Researcher: The target is a Streptomyces glycosyl hydrolase family 98 putative carbohydrate-binding module domain-containing protein.

Target sequence: MTVMEPVTGGTNFQEEGAVINTERFTEAVTYRTNCYEGKVTYHLGREWSSLSFTAGIEDTSDDTRMRLTVRGDGKVLTTSTLTLGTSKKVKLDVSGVLRLQVVLTPVRSTCNLVSDTVVALGDPTLTNP

Starting minibinder: FLGMTPEEYADEVIGEFKARVGPDADEDEVKERFVHMIRPKIDGFRARLRRHREGSPGYREAYDDLATAHAVFMAVYAQLVAEARARARAAQ

In silico complex, binder last:
Amino acid sequence: MTVMEPVTGGTNFQEEGAVINTERFTEAVTYRTNCYEGKVTYHLGREWSSLSFTAGIEDTSDDTRMRLTVRGDGKVLTTSTLTLGTSKKVKLDVSGVLRLQVVLTPVRSTCNLVSDTVVALGDPTLTNP
Amino acid sequence: FLGMTPEEYADEVIGEFKARVGPDADEDEVKERFVHMIRPKIDGFRARLRRHREGSPGYREAYDDLATAHAVFMAVYAQLVAEARARARAAQ
């Protein structure tokens, strides 16, 4: 059972269900943006070896793009551009990582005044060997 | 625009933010708390927009207000972040 509790930045992130590229996730971490960066930091305590999730733009969103960057103790573990209608399965080696940071950055050319984009990280799971 | 200039509105937004969030917030807290504070304001401007038929004078006015508010929020955000960064440098 994986429960990630934010150390900082969690106020604007929600834990709820999401639909990414027609796949339903009953447990997801979501960020609803009004064209602003979202950043959340989790304490992993060096207790885990792997983090996995499915990343994407929730299907009800406008056609838009967001950049996902995940850092472990300052080192970039992955970076991807998320677009509506696709999903990205992410599996990261977090061995020895004390603090995990997730950053979601709007791609300005797709930022929209009248509607929102919802980024979802579906089924985020921490495991040990 | 809301009976005031965009600059006057910016001063109100800055004042509200500083009253809610203490003078020593770091960059990450500033970003998080500002986004949280402006969410209901953006929703309010969008609600005004949705009360009007697209293409109507009312819709055009509400859209212009939303666009102005967005520009103000972006400018205030940049200013508050810059101030937080300056505080961090001074503390090193």

Modeller: The structures and binding effects here are all computed, so experiments might show something different.

Researcher: What do E32R and Y77L do to the binder in the first round?

Modeller: They are predicted to weaken binding greatly, leaving no reliable pose. In the starting binder, E32 on helix 2 hydrogen-bonds to the target's G10, T11 and N12, while Y77 on helix 3 rests against target Y36. Either substitution could be responsible.

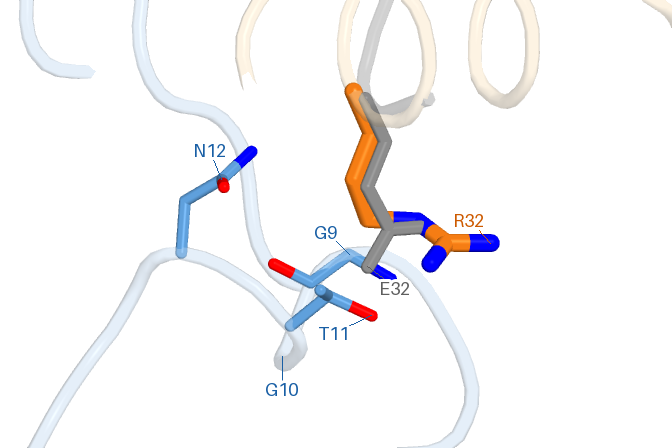
E32R overlaid on the earlier pose near target G9 to N12, with the old side chain gray, the new one orange and target residues blue. These views use one predicted model apiece and draw its polar contacts as dashes; the text follows the consensus of the predictions, so the two can differ.

Researcher: What about K31R, on helix 2?

Modeller: It brings a large predicted loss. Arginine keeps lysine's salt bridge to target E37 but also comes close to target K39, so repulsion may contribute. Binder V35 also loses contact with target N12.

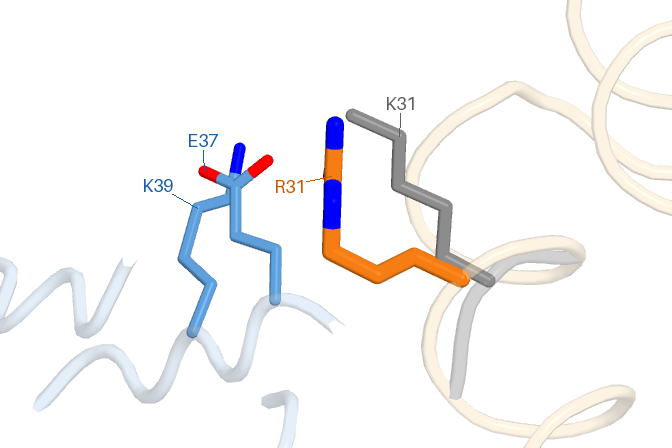
K31R with target E37 and K39.

Researcher: And A67M, on helix 3?

Modeller: That is predicted to diminish binding sharply. Alanine only grazes target L113, and the methionine variant cannot be placed with confidence. There may be no room for a longer side chain.

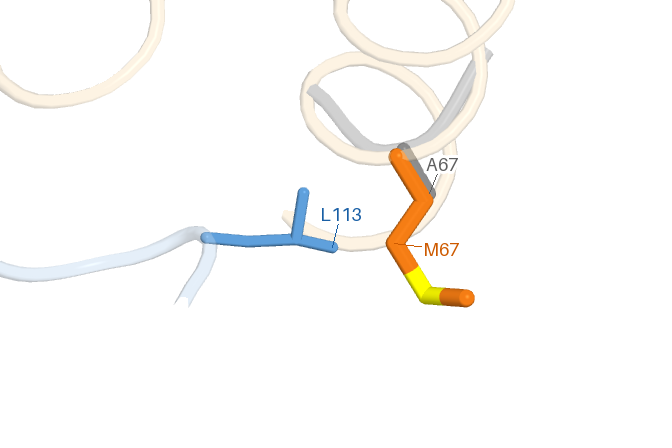
A67M overlaid on the earlier pose beside target L113.

Researcher: How does R46V fare, on helix 2?

Modeller: The predicted loss is severe, and the pose becomes uncertain. Arginine hydrogen-bonds to the backbone of target L113 and S115, lies against V114 and forms a salt bridge with D116. Valine has neither the reach nor the polar groups to do this.

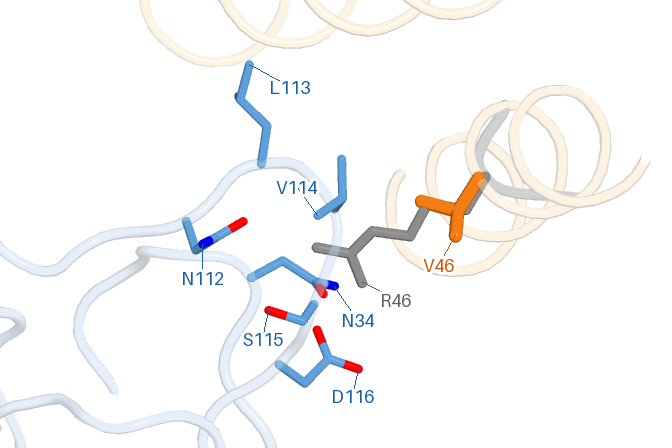
R46V overlaid on the earlier pose near target N34 and N112 to D116.

Researcher: Suppose H36Y on helix 2 is combined with M74D on helix 3.

Modeller: The pair is predicted to boost binding and is carried forward as the parent sequence. The new tyrosine sits against target T11, as histidine does. Aspartate replaces methionine's packing on target Y36 with hydrogen bonding. Binder D43 gains a salt bridge to target R32, and binder R39 bonds to that residue's backbone while giving up target D116. The added polar contacts may help, but neither substitution can be credited alone.

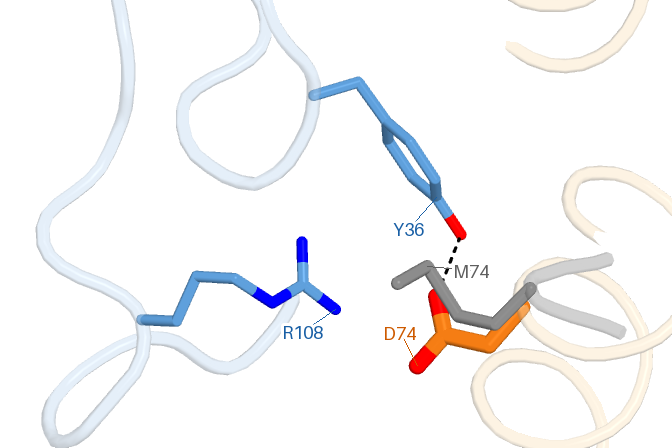
M74D with target Y36 and R108.

Researcher: What does H70R do on helix 3 of that parent?

Modeller: It is predicted to strengthen binding, so it joins the parent sequence. Arginine keeps histidine's packing on target L113 and adds a hydrogen bond to the backbone of target N34, probably thanks to its longer reach. Binder Y63 also settles against L113, although binder D74 loses its backbone hydrogen bond to target Y36.

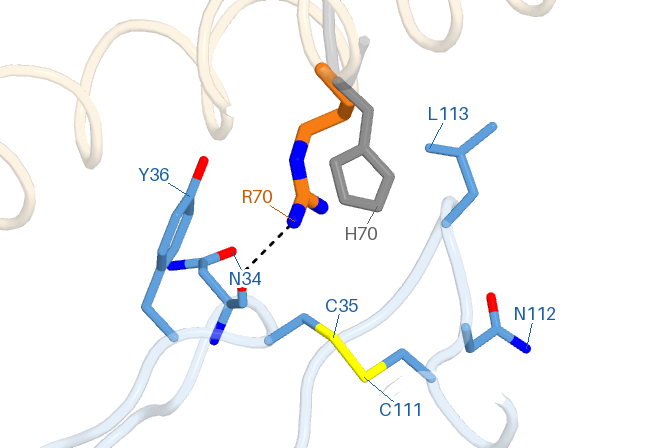
H70R with target N34 to Y36 and C111 to L113.

Researcher: What happens with E32R by itself?

Modeller: It gives a large predicted loss, with no dependable pose. Glutamate fits against the target's G9 to N12 loop, where its carboxylate can accept hydrogen bonds from the backbone and T11. Arginine's side chain is a donor, which probably makes it a poor match.

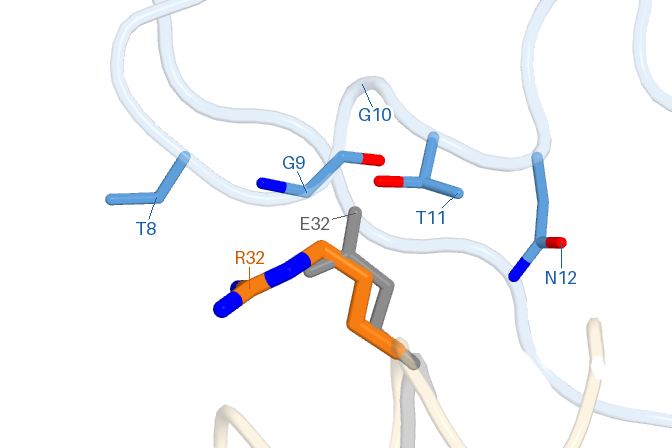
E32R overlaid on the earlier pose near target T8 to N12.

Researcher: And Y36S in the binder?

Modeller: Predicted binding is about the same, and the parent keeps tyrosine. Serine only brushes target T11 and N12, so the ring's packing on T11 appears dispensable.

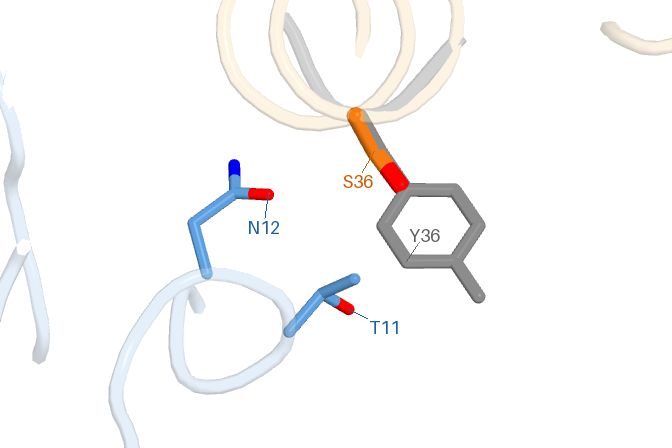
Y36S with target T11 and N12.

Researcher: What about L66I with D74T, both on helix 3?

Modeller: Together they are predicted to weaken binding. Isoleucine keeps leucine's contact with target L113 and adds V114. Threonine, however, gives up aspartate's hydrogen bond to target Y36 and the salt bridge it makes with target R108 in this parent. Binder R70 also switches from the backbone of target N34 to that of C111. The lost acid is a plausible cause, though this round does not isolate it.

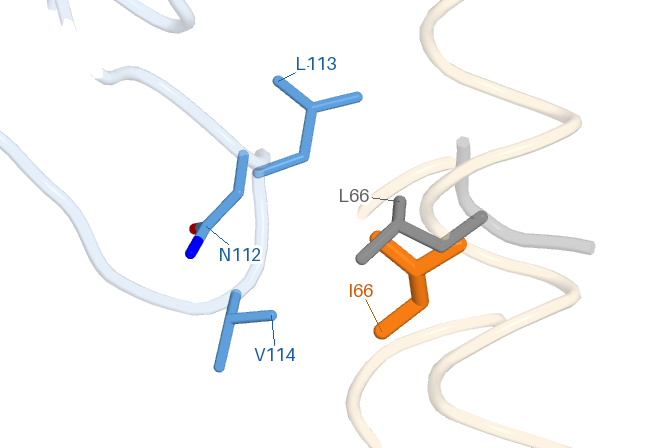
L66I with target N112, L113 and V114.

Researcher: How do I38A and R46Y fare on helix 2?

Modeller: They are predicted to diminish binding greatly, and no trustworthy pose emerges. Alanine would remove most of isoleucine's packing on target Y36. Tyrosine could hardly reproduce arginine's bonds to target N34, the L113 to S115 backbone and D116. Both changes may matter.

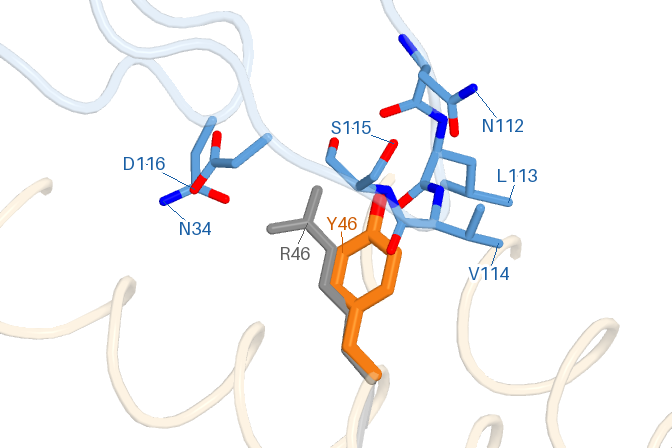
R46Y overlaid on the earlier pose near target N34 and N112 to D116.

Researcher: What does E32P do?

Modeller: It causes a heavy predicted loss and leaves the placement unresolved. Proline lacks the carboxylate that engages the target's G10 and T11, and it may also distort helix 2.

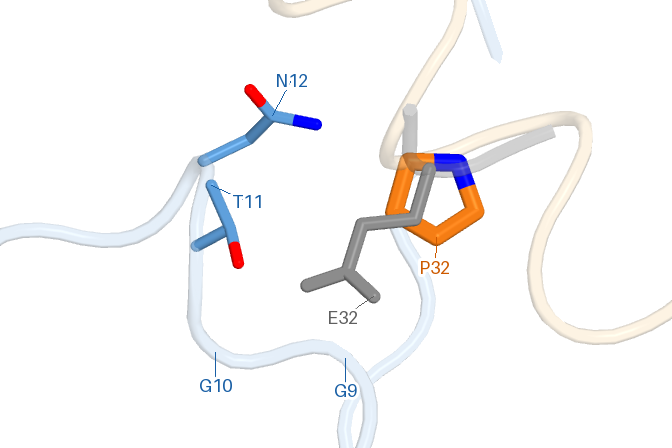
E32P overlaid on the earlier pose near target G9 to N12.

Researcher: And Y36T together with R46Y?

Modeller: Binding is predicted to weaken markedly, without a reliable pose. These remove the ring beside target T11 and the charge facing target D116. Since serine is tolerated at binder position 36, R46Y is the likelier cause.

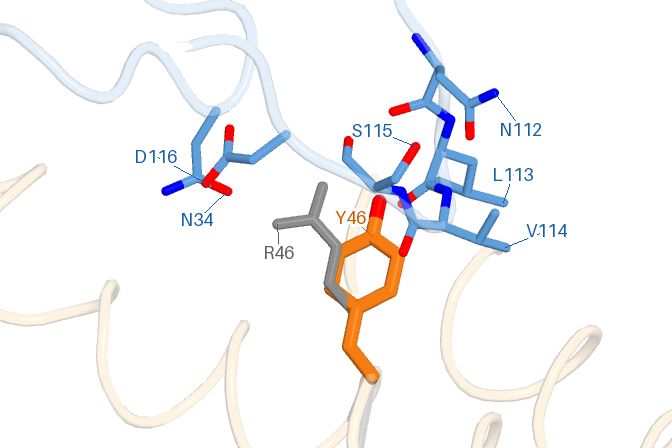
R46Y overlaid on the earlier pose beside target N34 and the N112 to D116 stretch.

Researcher: What about I42Q, on helix 2?

Modeller: Predicted binding is essentially unchanged, so isoleucine stays. It packs against target N34, which glutamine hardly reaches. Binder R46 loses its hydrogen bond to N34, while binder R39 gains one to the backbone of target N12, so the changes may offset each other.

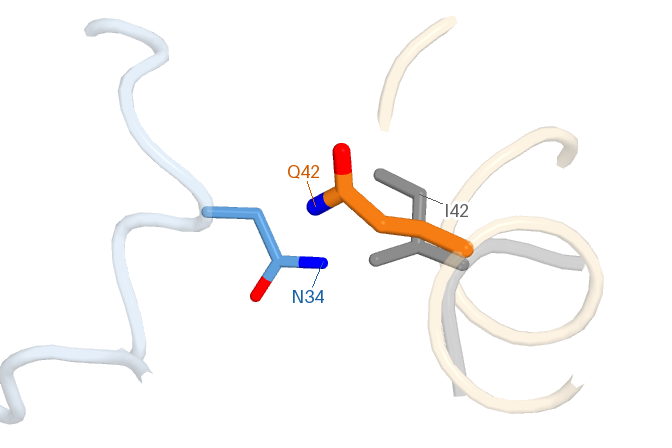
I42Q with target N34.

Researcher: Suppose R39M is paired with R46F.

Modeller: That is a large predicted loss, with the pose in doubt. Binder R39 lies along target R32 and hydrogen-bonds to its backbone, while R46 holds the target loop around V114. Methionine and phenylalanine offer bulk without those polar groups, but their separate effects are unknown.

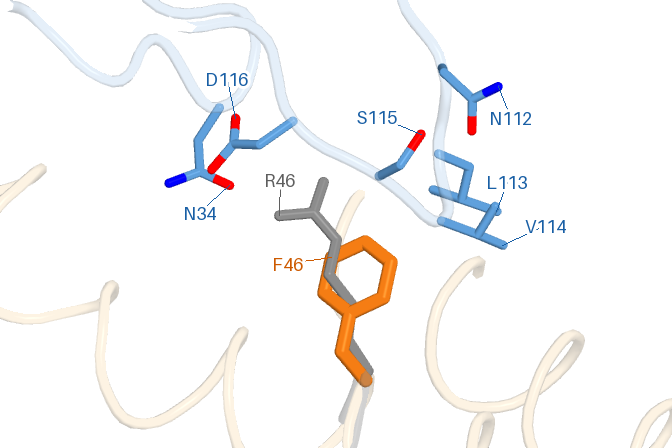
R46F overlaid on the earlier pose near target N34 and N112 to D116.

Researcher: How does R46N compare with the parent?

Modeller: It is predicted to diminish binding steeply, and the binder has no convincing placement. Asparagine can donate hydrogen bonds, but it is short and neutral. Spanning target N34, the loop backbone and D116 seems to require arginine's length and charge.

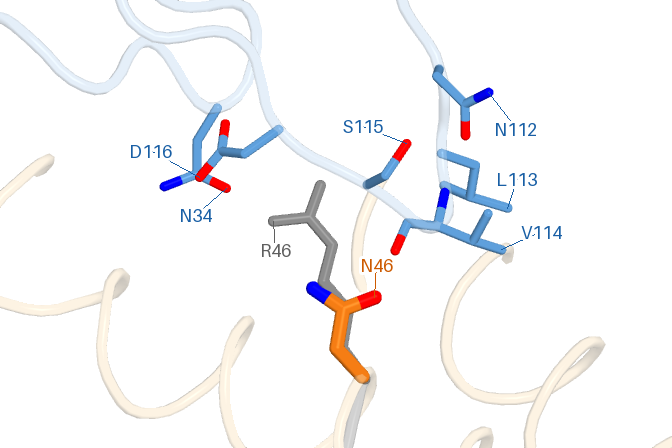
R46N overlaid on the earlier pose near target N34 and N112 to D116.

Researcher: And R70Y with D74E?

Modeller: The predicted loss is large, and the resulting pose is unreliable. Tyrosine replaces the arginine that reaches the backbone of target N34. Glutamate keeps aspartate's charge, but its extra length may misalign it with target Y36 and R108. Either could account for the result.

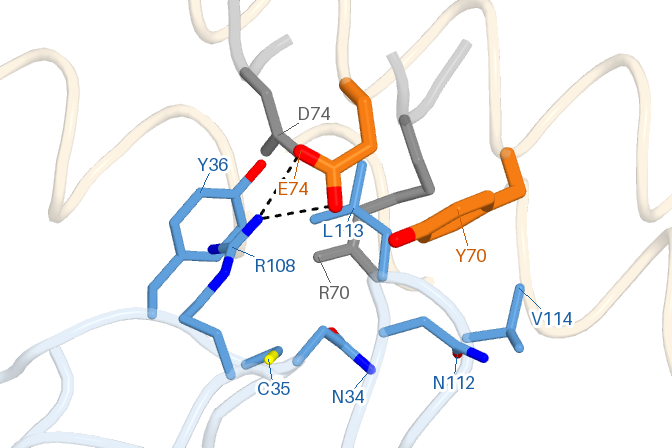
R70Y and D74E with target N34 to Y36, R108 and N112 to V114.

Researcher: What does R39D do?

Modeller: It is predicted to weaken binding substantially, even though it removes a positive charge beside target R32. Aspartate hydrogen-bonds to target N12 instead, abandoning arginine's packing and backbone bond at R32. Binder E32 also loses its hold on the backbone of target G10 and T11, suggesting that the disturbance spreads along the helix.

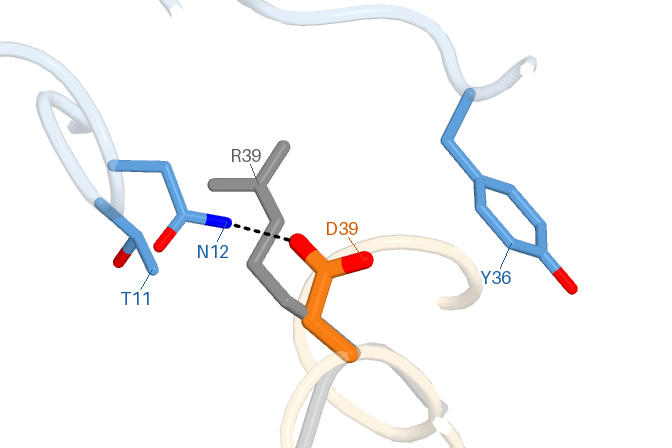
R39D with target T11, N12 and Y36, with the old binder overlaid on the new pose.

Researcher: What about E32S with Y77M?

Modeller: They bring a severe predicted loss, with no clear pose. Serine is probably too short to replace glutamate at the target's G9 to N12 loop, and methionine removes the aromatic ring beside target Y36. Position 32 is sensitive on its own, so the importance of binder Y77 remains unsettled.

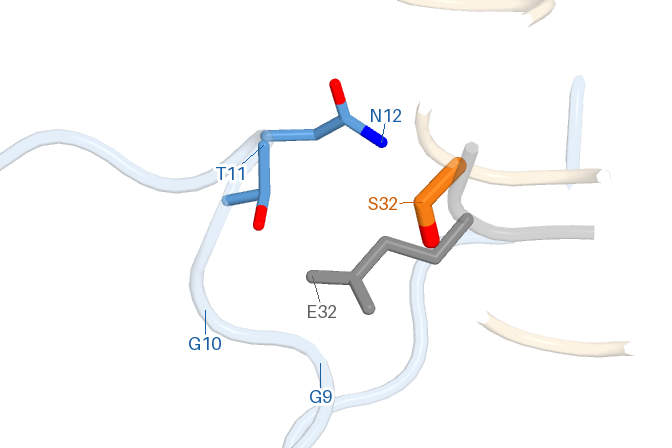
E32S overlaid on the earlier pose near target G9 to N12.

Researcher: And Y36L with R46Y?

Modeller: These are predicted to diminish binding greatly, again without a dependable pose. Leucine might still pack on target T11, but tyrosine cannot replace arginine's salt bridge to target D116. Every variant lacking R46 fares badly, which points to that substitution, although R46Y never appears alone.

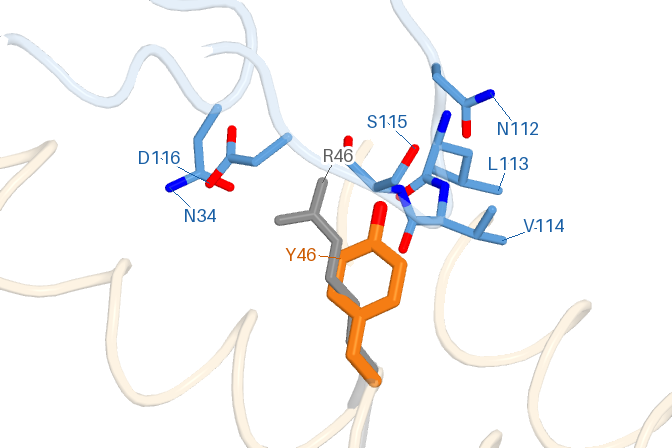
R46Y overlaid on the earlier pose, with target N34 and N112 to D116 drawn.

Researcher: Which design is best overall?

Modeller: The parent sequence carrying H36Y, H70R and M74D. It has a confidently modelled interface and a large predicted gain over the start.

Final sequence: FLGMTPEEYADEVIGEFKARVGPDADEDEVKERFVYMIRPKIDGFRARLRRHREGSPGYREAYDDLATARAVFDAVYAQLVAEARARARAAQ

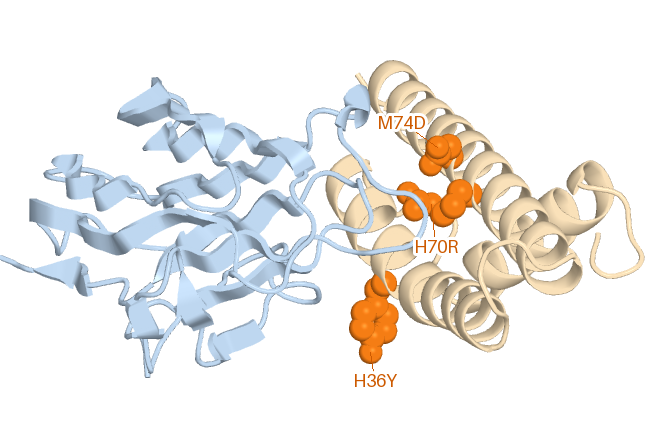
The final complex, with the target pale blue, the binder pale orange and side chains that differ from the start as orange spheres.

Researcher: So what does this target want from a binder?

Modeller: The predictions favor polar side chains that reach the backbone of its loops. On helix 2, that means glutamate at 32 for the target's G9 to N12 loop, arginine at 39 along target R32, and arginine at 46 for target N34 and L113 to D116. Lysine is preferred to arginine at 31, opposite target E37.

On helix 3, they favor arginine at 70 for target N34 and L113. Aspartate at 74 appears to suit target Y36 and R108, though that evidence comes only from paired substitutions. Binder V35, I38 and Y77 pack around target Y36, and L49, Y63 and L66 cover target L113 and V114, but their individual contributions are untested.

Binder positions 36 and 42 tolerate serine and glutamine, respectively. The predictions argue against replacing E32 or R46, reversing the charge at 39, or putting a long side chain such as methionine at 67.